# Substitutions in a minibinder against an Acetobacteraceae DUF882 protein

Target, a DUF882 domain-containing protein from Acetobacteraceae: MLTRRRLAALAACAAASSVPGLARAAMPGTERLIWAINPAGEELVAAYRTGNTYDETAMARLRLLFRDMHQNMPGPLPPLLVDVLSVLQERWGYERPLVITSGFRTPQTNASIEGAAPASLHLRGLAADISLRGIPLTDLANAALWLSGQLGFMGIGLYRRFLHLDIGPRRTWTRLGF

Starting design, a 69-residue minibinder: MKVSEFKKKKEKKFPGYNPSDETVRKILRMLQVAKRRRKKYKLLPKGFTSYPDEVIKELKERYKKNNKQ

A model of the two together, with the target as the first chain:
Amino acid sequence: MLTRRRLAALAACAAASSVPGLARAAMPGTERLIWAINPAGEELVAAYRTGNTYDETAMARLRLLFRDMHQNMPGPLPPLLVDVLSVLQERWGYERPLVITSGFRTPQTNASIEGAAPASLHLRGLAADISLRGIPLTDLANAALWLSGQLGFMGIGLYRRFLHLDIGPRRTWTRLGF
Amino acid sequence: MKVSEFKKKKEKKFPGYNPSDETVRKILRMLQVAKRRRKKYKLLPKGFTSYPDEVIKELKERYKKNNKQ
């Protein structure tokens, strides 16, 4: 777990980027990157955002990637969910794909899943069930919990084979039997 | 790194992973961009850094915006 002192030191380094001519070319978050794979083996590698502008083509492809795989139906994908996933993936340097085992769910699909909540944020495209290839789920969960603590939002649920992550109010749970 | 070298390295690490050459080229370019950003800013050393306050502030602002609708 990272301490608040390390956070402050990192922020000071970012804020202390004092070379004026490099600010434009070297600003953190100039591009947001993502590398994601879904259960059908479909894969996207994209710079989906530059500054505050989302690449429409990349976002359309992400909506397809995150679609309800049982009904083969795309749904909403709020850009903030993608941003949070990108930031989480960046902790490991984008060297490993995010596996999106479930994104948007239709009501039919959600009802068919044992243990799914009737008001699941998956129904609104606000949630994704993820793993990071080759990273223990507990390490991914700890990173997500730490990010959520800094942000003040995100629901995080640890399951047997995936981590549930949503952009709702901050809350955590475990369901290791599932 | 070349496409064929990347494929061999990733197949060892992720058995059964068989991306297209086009996908590999995109990954290699993105890794290159990520390395330049790290090297130039020293903001996110591989594997063990806190997120910069700027990134945290940005996500908080986007969350507030989403919840004001």
């Amino acid at each position: 777990m990272l301490t608040r002192r390390r956070l402050a030191a990192l922020a000071a380094c970012a804020a202390a980027s004092s070379v004026p001519g490099l600010a434009r070319a070297a600003m953190p978050g100039t591009e947001r990157l993502i590398w994601a794979i879904n259960p059908a083996g479909e894969e996207l590698v994209a710079a989906y955002r530059t500054g505050n502008t989302y690449d429409e083509t990349a976002m359309a492809r992400l909506r397809l990637l995150f679609r309800d795989m049982h009904q083969n139906m795309p749904g909403p994908l709020p850009p903030l969910l993608v941003d949070v996933l990108s930031v989480l993936q960046e902790r490991w340097g984008y060297e490993r794909p995010l596996v999106i085992t479930s994104g948007f769910r239709t009501p039919q699909t959600n009802a068919s899943i044992e243990g799914a909540a009737p008001a699941s944020l998956h129904l609104r495209g606000l949630a994704a069930d993820i793993s990071l290839r080759g990273i223990p789920l507990t390490d991914l969960a700890n990173a997500a919990l730490w990010l959520s603590g800094q942000l003040g939002f995100m629901g995080i649920g640890l399951y047997r084979r995936f981590l549930h992550l949503d952009i709702g109010p901050r809350r955590t749970w475990t369901r290791l039997g599932f | 790194m070349k496409v064929s070298e990347f494929k061999k390295k990733k197949e060892k690490k992720f058995p059964g992973y068989n991306p297209s050459d086009e996908t590999v080229r995109k990954i290699l370019r993105m890794l290159q961009v990520a390395k330049r950003r790290r090297k130039k800013y020293k903001l996110l050393p591989k594997g063990f850094t806190s997120y910069p306050d700027e990134v945290i502030k940005e996500l908080k602002e986007r969350y507030k915006k989403n919840n004001k609708q």

The site had two hydrophobic patches. On one, the target's strand residues L33, W35 and V45 and its loop residue Y94 met the binder's second helix and the loop before it. On the other, target L80, V87, W146, L147 and L151, all in helices, met binder Y51 and the third helix. Charged target residues, including R49, D83, E90, R91 and E95, lay around them. All structures and binding outcomes here were predicted by computation, and none was measured.

## R37→G, Y51→I and N66→D

Put simply, these substitutions were predicted to make the binder hold the target far less tightly than the starting design did. Binder R37 had formed a salt bridge with target E90 and a hydrogen bond to the backbone of target E31. Binder Y51 had rested against target V87, W146 and L147, while N66 only grazed the target.

The mutant could not be placed reliably, so its contacts were unknown. Glycine in a helix and the loss of an aromatic ring were both plausible costs, but their effects could not be separated.

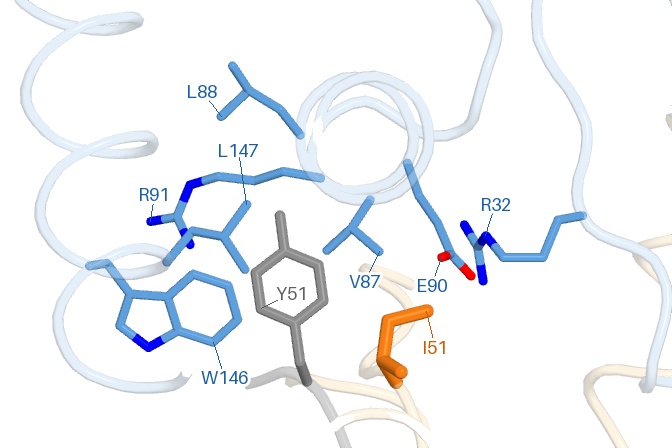
Y51→I near target V87, W146 and L147, with the old side chain gray, the new one orange and target residues blue. Only one of the repeated predictions is pictured each time, with dashes for its possible hydrogen bonds; some don't hold up in repeat predictions, and the text doesn't count them.

## F14→D

When its binding was modelled, the F14→D mutant bound about as strongly as the running best, still the starting design. In a binder loop, F14 had lain against target P97 and R133. Aspartate gave up P97 but stayed against R133 and formed a salt bridge with it, which may have repaid the lost nonpolar contact. The substitution was not kept.

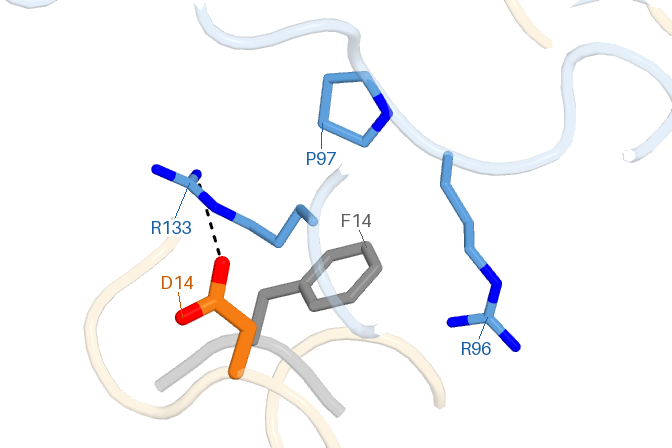
F14→D beside target R96, P97 and R133.

## K10→H, Y17→L and R62→D

After these substitutions, predicted affinity was roughly level with the running best, and none was carried forward. In a shifted pose, binder position 10 traded a hydrogen bond to the backbone of target E95 for contact with W35. Binder L17 touched target P97, whereas the tyrosine had engaged W35 and E43.

Binder R62 had made a salt bridge with target D83 and hydrogen bonds to N52 and Y54, though it sat close to the target's positive R49. Aspartate lost these and faced a like charge in D83. New contacts elsewhere, including a salt bridge from binder E58 to target R32, may have compensated.

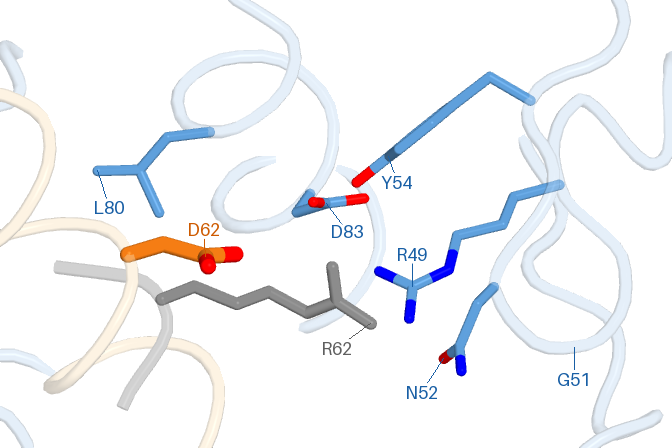
R62→D among target R49, N52, Y54 and D83.

## R37→K

In short, R37→K left the predicted grip on the target much as before, and it was not kept. From the binder's second helix, lysine reproduced arginine's salt bridge with target E90 and its hydrogen bond to the E31 backbone, and it remained near target R32. Either long, positive side chain appeared to serve.

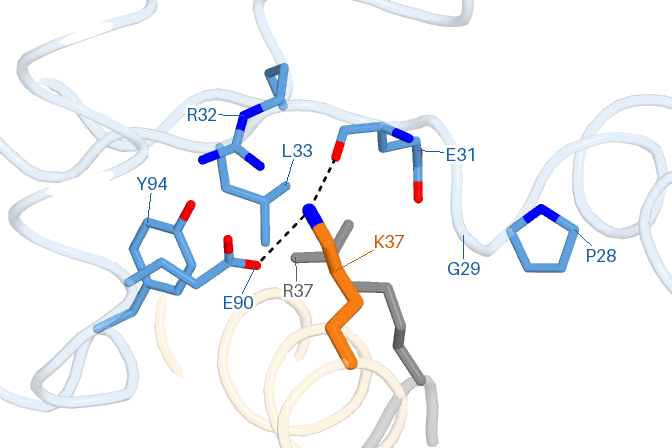
R37→K with target E31, R32 and E90.

## K46→G

In the binding prediction, the K46→G mutant bound far more strongly than the running best and replaced it. Binder K46, in a loop, had formed a salt bridge with target E95. Glycine instead made a backbone hydrogen bond to target R91, and the pose shifted. Binder M30, L44 and F48 gained contacts with target I34, W146 and V87, respectively, while binder Y51 lost its packing on the helical patch.

Glycine can adopt backbone angles that other residues resist, so it may have let the loop settle into a better arrangement in this design.

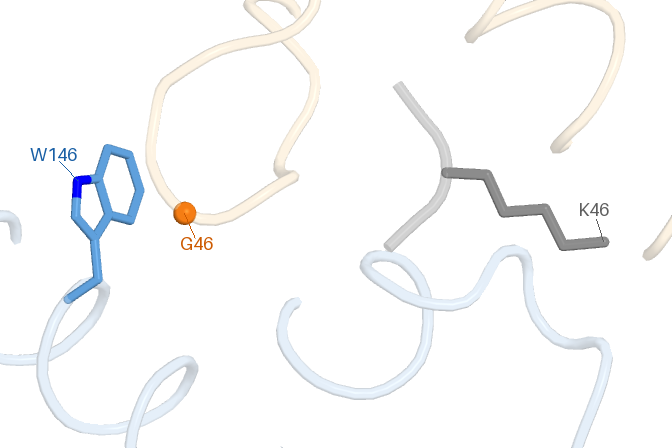
K46→G with target W146, the old binder laid onto the new pose.

## R29→H, L31→N and R62→L

After these substitutions, the binder showed a predicted gain in affinity, and all three joined G46 in the running best. Binder position 29 lost a salt bridge with target E31, which histidine only brushed. Binder L31 had leaned on target E95, whereas asparagine hydrogen-bonded to the backbone of target G93 and Y94. Binder L62 kept contact with target L80 while shedding both arginine's polar bonds and its closeness to target R49.

The pose shifted again. An amide suits exposed loop backbone, and leucine suits a nonpolar neighbor, but no single substitution could be credited.

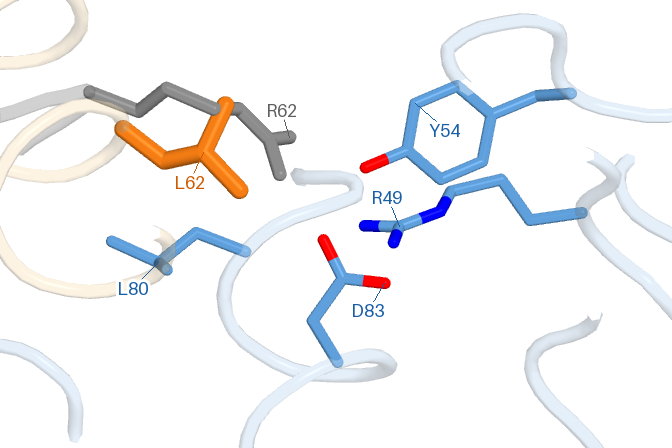
R62→L near target R49, Y54, L80 and D83, the old binder laid onto the new pose.

## F14→Y, L43→A and K57→M

Put simply, this set was predicted to make the binder stick far less tightly, and it was dropped. In the running best, binder F14 touched target W35, R96, P97 and R133, but tyrosine retained only R133. Shortening binder L43, in the first strand, removed its packing against target R91. Binder position 57 lost only a marginal contact with target A23.

Lost packing at 14 or 43 was a plausible cause, although the earlier tolerance of F14→D cautioned against blaming position 14 alone.

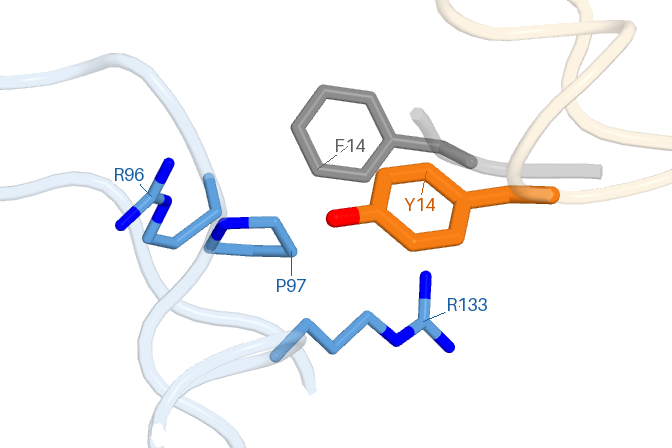
F14→Y beside target R96, P97 and R133, the old binder laid onto the new pose.

## K60→A

Assessed for binding, the K60→A mutant was predicted to bind less strongly than the running best and was set aside. Binder K60, in the third helix, had packed against target L151, while alanine scarcely reached L151 and F153. The carbon chain of lysine probably acted as a hydrophobic cover here, and new contacts from binder L59 and Y63 did not appear to replace it.

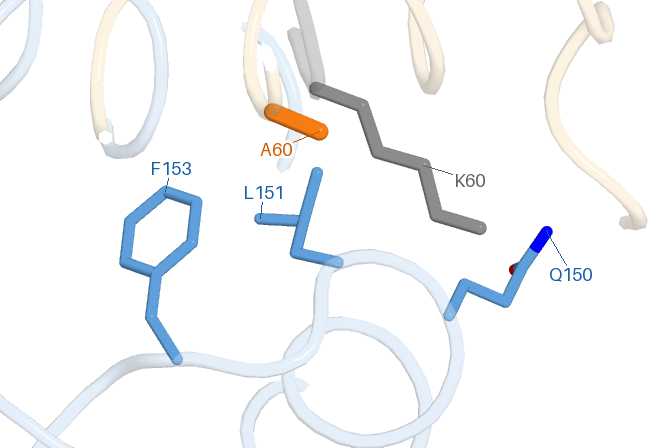
K60→A with target Q150, L151 and F153.

## K40→Y, L62→R and K68→I

After these substitutions, computed affinity was about equal to that of the running best, which stayed in place. Neither binder lysine had held a steady contact. Y40 now lay along target A26, M27 and P28, with hydrogen bonds to the backbone of A25 and A26, and binder I68 reached target L126 and I167. Restored binder R62 bonded to target N52 and Y54 but again approached R49.

Meanwhile, binder R38 lost its contacts with target R91. Gains at the rim may have been offset by such losses.

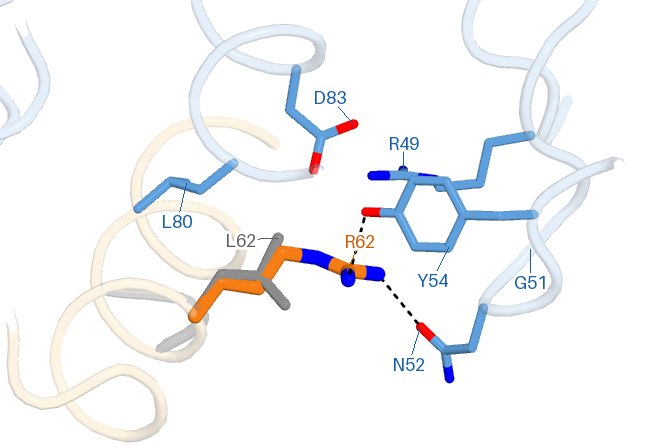
L62→R among target R49, N52, Y54 and L80.

## K68→I

In plain terms, K68→I alone was predicted to leave the binder sticking about as before, and it was not kept. Near the end of the binder's third helix, isoleucine again met target L126 and I167, where lysine had no stable partner. The added hydrophobic contact brought no evident benefit, and the contacts did not clearly explain why.

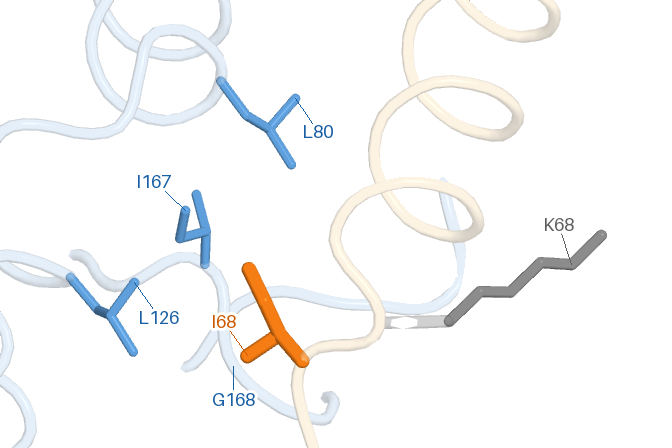
K68→I near target L126 and I167, the old binder laid onto the new pose.

## K26→M, N31→Y and G46→R

When binding was modelled, this mutant roughly matched the running best and did not replace it. Binder M26 extended lysine's contact with target V45 to A46 and A47. Binder Y31 exchanged asparagine's hydrogen bonds for packing against target Y94 and E95. Binder R46 preserved the backbone hydrogen bond that G46 by then made to target N142.

Glycine at 46 therefore did not seem indispensable in this setting, and its earlier benefit could not simply be put down to removing a positive charge.

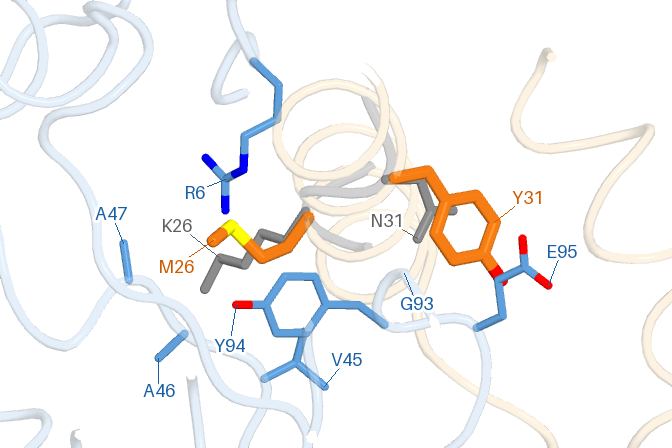
N31→Y and K26→M with target V45, A46, A47, Y94 and E95, the old binder laid onto the new pose.

## Y51→F

After Y51→F, the binder showed a predicted loss in affinity, so tyrosine stayed. In the running best, binder Y51 was back against target V87, W146 and L147, touched Q150, and hydrogen-bonded to the backbone of target A143. Phenylalanine kept that packing and added target R91, but lacked the hydroxyl for the A143 bond. That bond was the likeliest source of the difference, although contacts also changed elsewhere.

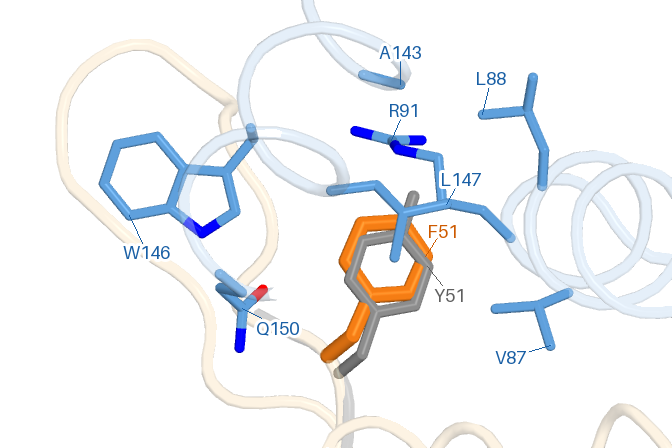
Y51→F among target V87, R91, A143, W146, L147 and Q150.

## M30→R, L43→I and F48→Y

Simply stated, these substitutions greatly loosened the predicted hold on the target, and none was kept. Binder M30 had nestled among target L33, I34, V45 and Y94, whereas arginine touched only L33 and A47. Binder I43 still met target R91, and binder Y48 still met target N142 and W146.

A charge placed in the hydrophobic strand patch was the most plausible cause, though M30→R was not tested alone.

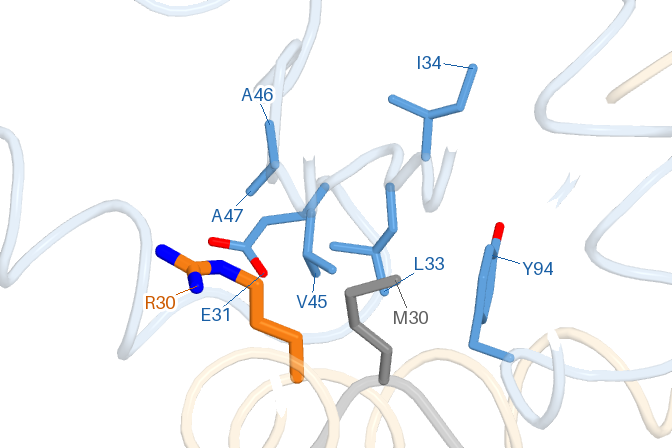
M30→R with target L33, I34, V45, A47 and Y94.

## I27→M, M30→E and I56→F

In the binding prediction, this mutant bound far less strongly than the running best and was dropped. Binder M27 kept target W35 and V45 and added Y94, while binder F56 kept target Q150 and L151 and added W146 and L147. Binder E30 lost methionine's contacts with target I34 and V45 and sat near the target's negative E31 and E90.

Repulsion and the cost of burying a charge could explain the result, but the pose shifted, and the other two substitutions may have contributed.

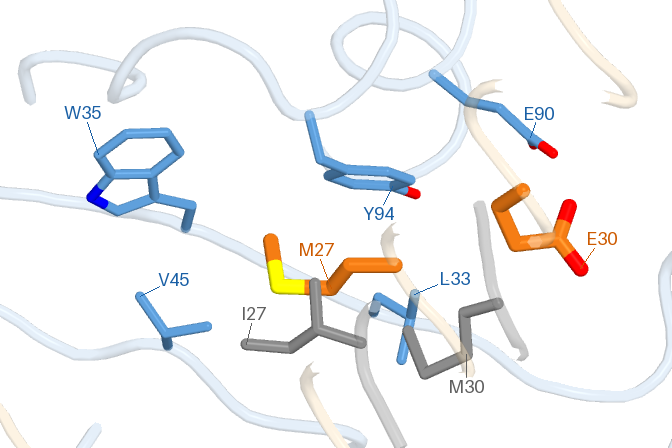
M30→E and I27→M with target L33, W35, V45, E90 and Y94, the old binder laid onto the new pose.

## A34→L

After A34→L, predicted affinity fell below that of the running best, so alanine stayed. Binder A34, in the second helix, had fitted against target G93 and Y94. Leucine kept both and reached target E90, but binder N31 lost its hydrogen bond to the backbone of target G93. The extra bulk may have disturbed the close fit between helix and loop.

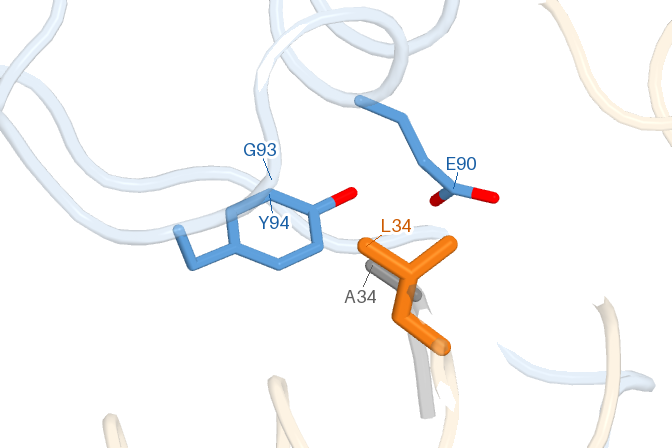
A34→L against target E90, G93 and Y94.

## The final design and what the target favored

The best design overall carried R29→H, L31→N, K46→G and R62→L: MKVSEFKKKKEKKFPGYNPSDETVRKILHMNQVAKRRRKKYKLLPGGFTSYPDEVIKELKELYKKNNKQ

It was predicted to bind far more strongly than the starting design, with a confidently modelled interface.

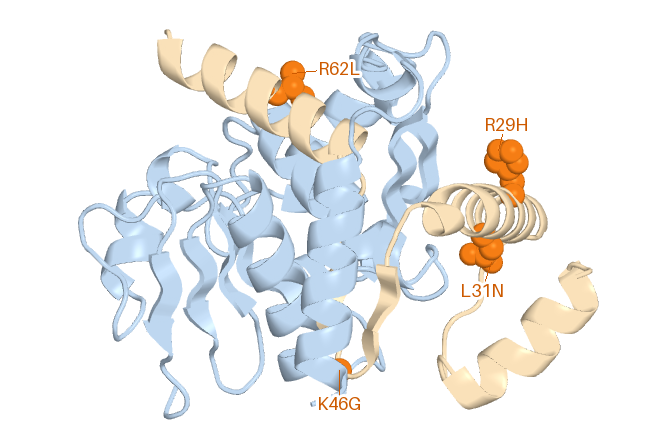
The final complex, with the target pale blue, the binder pale orange and the side chains that differ from the start as orange spheres.

On the target's strand patch, the predictions favored nonpolar side chains at binder 27 and 30, and both mutants with a charge at 30 fared far worse. Beside target G93 and Y94, they preferred a small alanine to leucine at binder 34. Either arginine or lysine at binder 37 could pair with target E90.

On the helical patch, they favored tyrosine at binder 51, with its ring against target V87, W146 and L147 and its hydroxyl bonded to the A143 backbone. Binder I56, L59 and Y63 added packing, and position 60 did better with lysine, long enough to cover target L151, than with alanine.

Between the patches, binder residues 43 to 49 engaged target R91, N142, A143 and W146, partly through backbone hydrogen bonds. Glycine at 46 gave the only predicted gain traceable to one substitution, although arginine was later tolerated alongside other changes. Binder positions 31 and 62 also accepted varied side chains in combination, and extra rim contacts from 40 and 68 brought no evident gain. Overall, the predictions favored preserving the close fit on both patches and avoiding charge at 30, bulk at 34, loss of the hydroxyl at 51 and truncation at 60.